# Exploring edits to a minibinder for CyaY

The target is the CyaY protein from Neorickettsia.

Target sequence: MAGNRLRKQRMKRWCYIWPRGFPWIFLHAMNSEIHFAKLSAVVFDEIVALAGRSPLCDEYDCNEGVVELFLRQGAFLIVGKADLGEIWVSSLAIGAERFYLDDGKRFVNKSGEEIVSWIKKILQL

Starting binder: SRRQRELDEHIAIAQGAVQEVIRTGGSRRAKRRATRIILEGLAMFPDSPEARRRLDAALEQVAAQ

The two are predicted to dock like this:
Amino acid sequence: MAGNRLRKQRMKRWCYIWPRGFPWIFLHAMNSEIHFAKLSAVVFDEIVALAGRSPLCDEYDCNEGVVELFLRQGAFLIVGKADLGEIWVSSLAIGAERFYLDDGKRFVNKSGEEIVSWIKKILQL
Amino acid sequence: SRRQRELDEHIAIAQGAVQEVIRTGGSRRAKRRATRIILEGLAMFPDSPEARRRLDAALEQVAAQ
């Protein structure tokens, strides 16, 4: 059934426009958030792509830094925490799982599992 | 304690969102907002059985609408 329950939605990202001569302290904090934004955007795009392929996912929504998955088993919230360098996943079924930026390259939970691989299991892919 | 105050504050925000779901007769927008607030709370207090109990109850109220 082609239906409104599974639809692709891509988050539109704002271009960062930073004033020239920005102080080093603020530039360092800004660079860390820009790095997080770039990495997490790739992760969110991958999760959205998986949601579009999953038979468990009725609907999804993606807004700046937040992905909502509406699965048959309940809603999942995926939130980027730029100030912490983390991505948080929560639902009634699982409670909460936090993913930490590992060596500045990928997001892993305390068991060492990468977030996209972990989400694939939730989506039965 | 500060941790308890933070939880109470988040629960208050979540309960306000639940009341908006009730007031709007379970509107989709209100339900989605309340769900997001509640689920974020689960991630904010991952090792608190009290937080889990109170947030699960709130989410059940949303789902009942």

Every structure and outcome here is a computed prediction, with no experiment behind it.

## Leu39→Asp

With Leu39→Asp, the binder ends up with far worse predicted binding than the template, meaning the best design so far, initially the starting sequence. Leu39, in the binder's second helix, nestles against the target's Ala75, Phe76, Leu77, Ser90 and Ser91 and makes a backbone hydrogen bond to Ser90. The aspartate design has no reliable placement, probably because burying a charge on this largely nonpolar patch is costly.

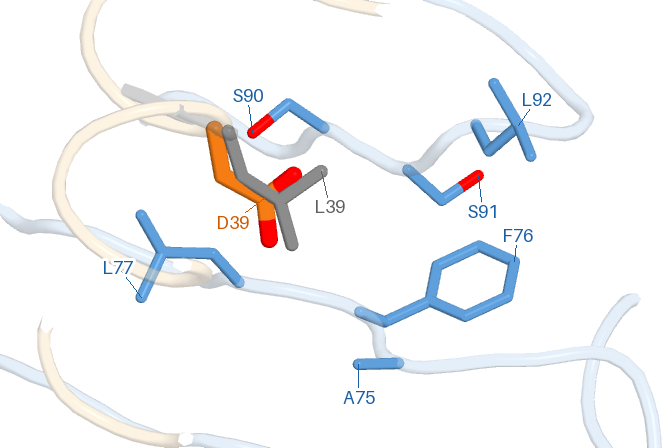
Leu39→Asp laid onto the template near target Ala75, Phe76 and Leu77, with the old side chain gray, the new one orange and target residues blue. Only one of the repeated predictions is pictured each time, with dashes for its possible hydrogen bonds; the text follows the consensus of the predictions, so the two can differ.

## Ala43→Lys

Carrying Ala43→Lys, the binder forms a much weaker predicted interaction than the template does. One turn beyond Leu39, Ala43 rests against target Trp88, and its backbone hydrogen-bonds to target Arg98. No dependable complex emerges with lysine, suggesting little room for a long side chain.

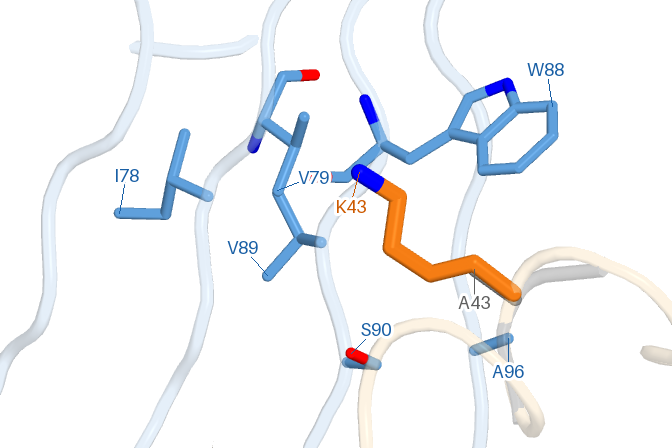
Ala43→Lys overlaid on the template near target Val79, Trp88 and Ser90.

## Arg36→Ser

When Arg36→Ser is introduced into the template, predicted binding declines. This second-helix arginine lies against target Leu77. Serine hydrogen-bonds to target Glu68 instead, while binder Arg32 loses its salt bridge to that glutamate. The new bond apparently cannot repay those losses.

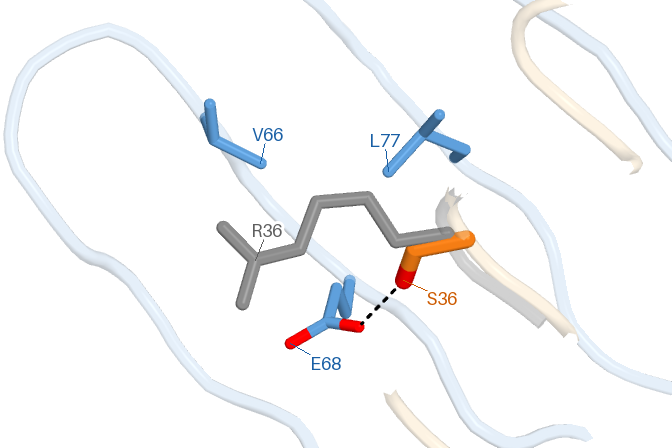
Arg36→Ser with target Val66, Glu68 and Leu77.

## Thr35→Val

Thr35→Val, placed in the template, shifts predicted binding sharply for the worse. Thr35, also in the second helix, only grazes target Ala75, yet swapping its hydroxyl for a methyl leaves the binder's placement uncertain. So slight a contact does not explain the loss.

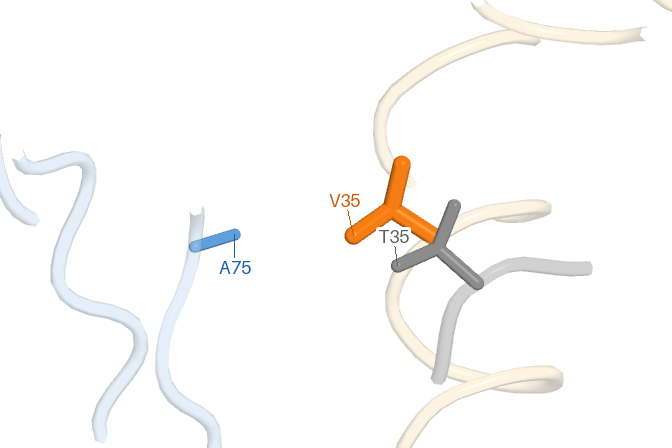
Thr35→Val beside target Ala75.

## Arg32→His

When it comes to Arg32→His, modelled binding gets much worse. From the second helix, Arg32 forms salt bridges with the target's Glu59, Asp61 and Glu68 and leans on its Phe70. Histidine touches Phe70 and Glu68 and hydrogen-bonds to the latter, but the salt bridges vanish. Shorter and mostly neutral, it seems a poor match for this acidic cluster.

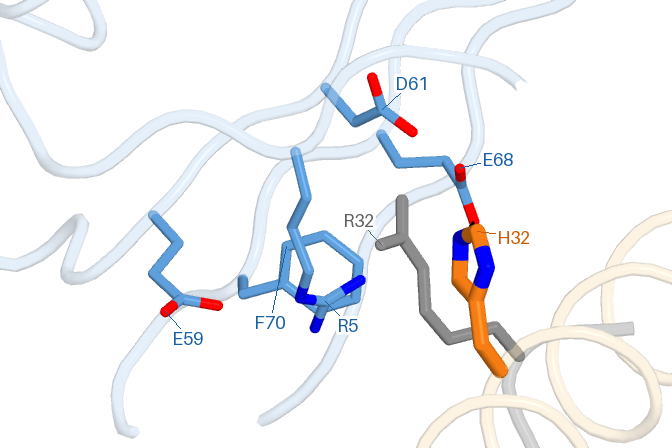
Arg32→His among target Glu59, Asp61, Glu68 and Phe70.

## Met44→Tyr

As for Met44→Tyr, the binder is predicted to bind far worse. Met44, late in the second helix, sits against target Trp88. Tyrosine keeps that contact and adds a hydrogen bond to target Lys81, while binder Arg36 gains contact with target Val66. However, binder Glu40 loses its salt bridge to Lys81, and binder Leu42 leaves target Gly95. The bulky ring may unsettle its neighbors.

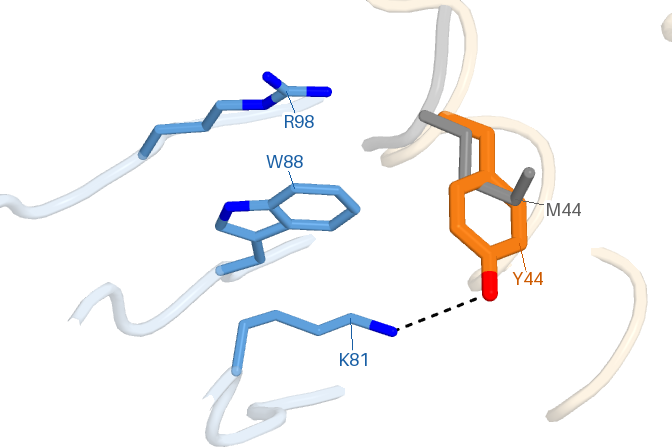
Met44→Tyr with target Lys81, Trp88 and Arg98.

## Arg32→Tyr

Carrying Arg32→Tyr, the binder has a far weaker computed interaction than the template. Tyrosine cannot reproduce arginine's salt bridges to target Glu59, Asp61 and Glu68, and its own contacts are too uncertain to read. Together with histidine, it suggests that a ring is no substitute for reach and positive charge.

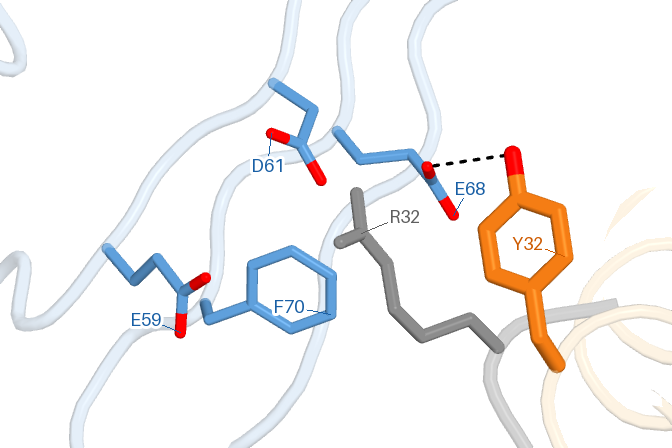
Arg32→Tyr near target Glu59, Asp61, Glu68 and Phe70.

## Leu42→Ile

When Leu42→Ile enters the template, predicted binding improves. In the second helix, leucine contacts target Gly95, whereas isoleucine contacts both Gly95 and Ser90. Branching closer to the backbone may fit these small target residues more snugly.

Elsewhere, binder Glu40 trades its salt bridge with target Lys81 for contact with target Leu77, and binder Arg32 loses its bridges to target Asp61 and Glu68. Those particular charge pairs thus appear dispensable. This design becomes the template.

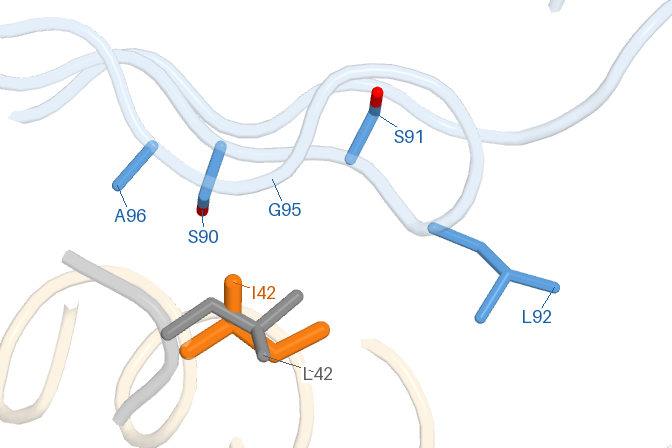
Leu42→Ile with target Ser90, Leu92 and Gly95.

## Leu39→Lys

Leu39→Lys, placed in the new template, shifts predicted binding very unfavorably. Leucine still covers target Ala75, Phe76, Leu77 and Ser91, while the lysine design finds no convincing position on the target. With both charges faring badly, the likely requirement is a nonpolar side chain.

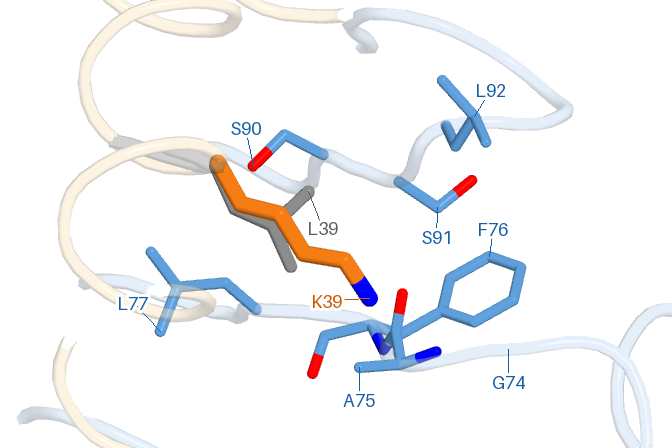
Leu39→Lys overlaid on the template near target Ala75, Phe76 and Leu77.

## Arg52→Glu

Now, with Arg52→Glu, expected binding gets much worse. Arg52 reaches from the binder's third helix to hydrogen-bond with the backbone of Leu92, in a target loop. Glutamate makes no lasting contact with the target, plausibly because it is shorter and cannot donate a hydrogen bond to a backbone carbonyl.

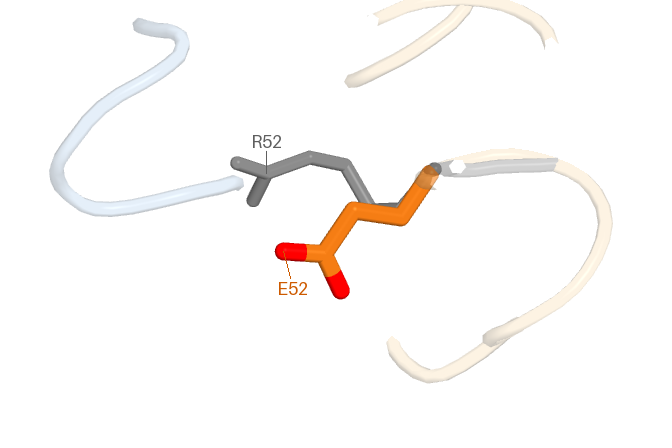
Arg52→Glu with the template overlaid on the new placement and no target residue near enough to draw.

## Pro46→Asp

As for Pro46→Asp, the binder is predicted to bind about as well as before. Pro46, in the loop after the second helix, lies against target Arg98, and aspartate forms a salt bridge there instead. The charge pair may simply offset the lost packing and loop rigidity. The template keeps proline.

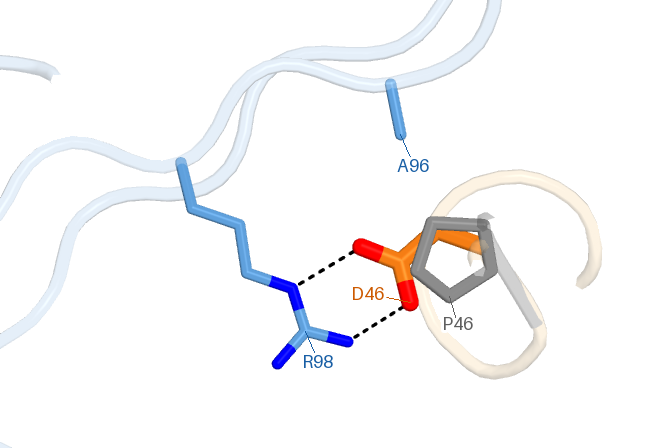
Pro46→Asp beside target Ala96 and Arg98.

## Glu40→Val

Carrying Glu40→Val, the binder forms a weaker modelled interaction than the template. Both side chains touch target Leu77 from the second helix, so the contacts do not explain the difference. Valine's lower preference for helices could contribute.

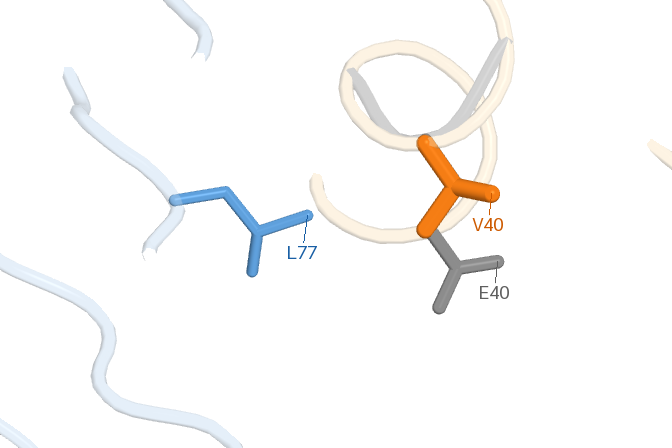
Glu40→Val near target Leu77, with the template overlaid on the new placement.

## Ile42→Gln

When Ile42→Gln is introduced, predicted binding declines steeply. Isoleucine fits against target Ser90 and Gly95, but glutamine yields no trustworthy arrangement of the two proteins. Since leucine and isoleucine both sit here, the site probably prefers hydrocarbon to an amide that needs hydrogen-bond partners.

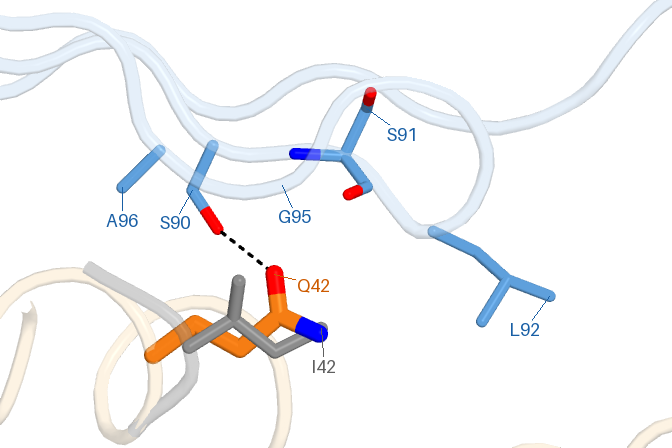
Ile42→Gln with target Ser90, Leu92 and Gly95.

## Ala43→Tyr

Ala43→Tyr, placed in the template, pushes computed binding far down. Alanine tucks against target Trp88 with a backbone bond to target Arg98, whereas the tyrosine design cannot be positioned reliably. As with lysine, crowding is a likely cause, even though Trp88 offers an aromatic partner.

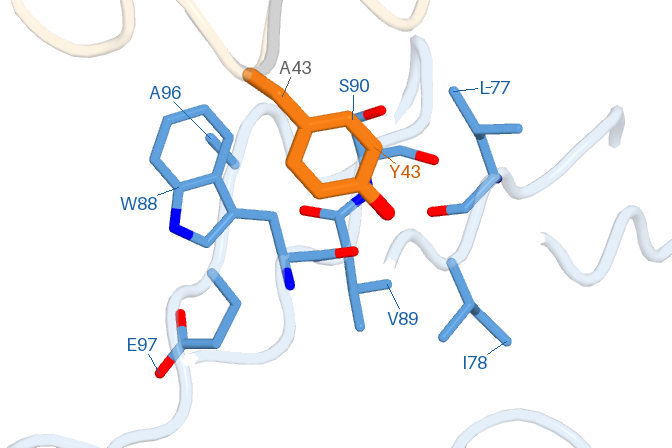
Ala43→Tyr overlaid on the template near target Trp88, Ser90 and Ala96.

## Glu40→Leu

When it comes to Glu40→Leu, predicted binding gets better. Glutamate rests on target Leu77, while leucine only brushes target Leu77, Val79 and Ser90. Meanwhile, binder Arg36 settles against target Glu68 and forms a salt bridge with it.

The gain may come from removing a negative charge that competes for Arg36. Valine removes it too, so side-chain shape probably also matters: leucine reaches farther and suits a helix better. This design becomes the template, carrying Ile42 and Leu40.

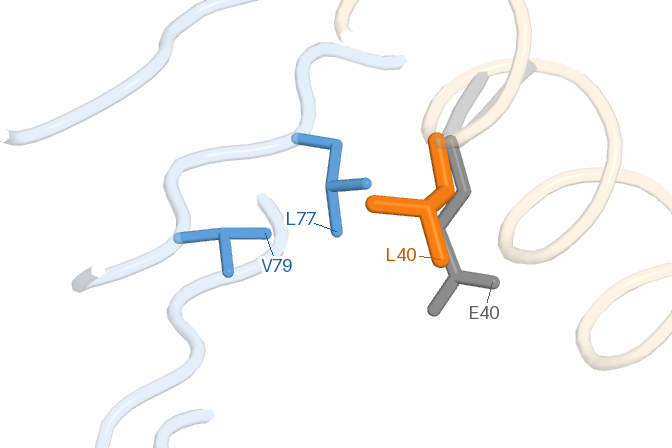
Glu40→Leu beside target Leu77 and Val79.

## Arg36→Ile

With Arg36→Ile, the binder ends up far worse in predicted binding. Arginine now supplies both packing and a salt bridge at target Glu68, and the isoleucine design has no well-defined docking position. Like serine earlier, isoleucine lacks the length and charge this position seems to favor. Arg36 stays.

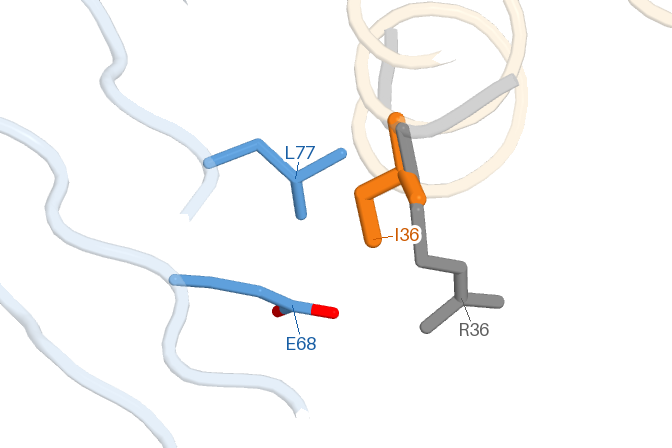
Arg36→Ile with target Glu68 and Leu77.

## The best design: Leu42→Ile + Glu40→Leu

The top-ranked design carries Leu42→Ile + Glu40→Leu. It is predicted to bind far better than the starting binder, and its interface is modelled with confidence.

Final sequence: SRRQRELDEHIAIAQGAVQEVIRTGGSRRAKRRATRIILLGIAMFPDSPEARRRLDAALEQVAAQ

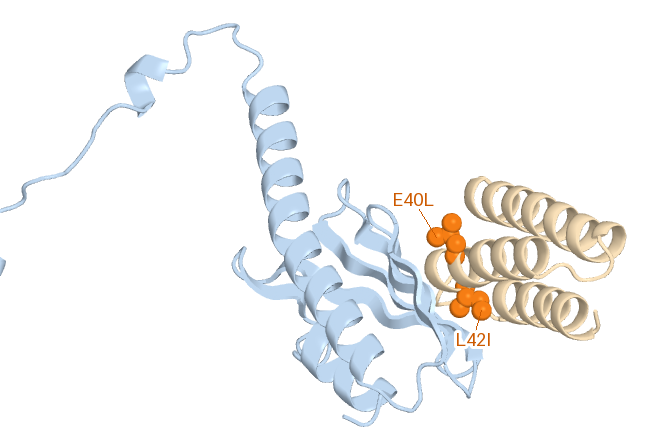
The final complex, with the target pale blue, the binder pale orange, and binder Leu40 and Ile42 as orange spheres.

## What CyaY wants from a binder

The predictions favor a nonpolar center on the binder's second helix. Leu39 covers the target strand from Ala75 to Leu77, Ile42 fits against target Ser90 and Gly95, and small Ala43 and flexible Met44 meet target Trp88. At binder position 40, leucine is preferred to glutamate or valine.

Around that center, they favor arginines. Binder Arg28 and Arg32 pair with target Glu59, binder Arg36 pairs with target Glu68, and binder Arg52 bonds to the backbone of target Leu92. The binder's Asp56 and Leu59 also touch Leu92, although they, like Arg28, are untested by edits. Binder position 46 accepts proline or aspartate.

On the binder, the predictions argue against charge at 39, a polar amide at 42, large side chains at 43, tyrosine at 44, valine in place of Thr35, and giving up the arginines at 32, 36 or 52.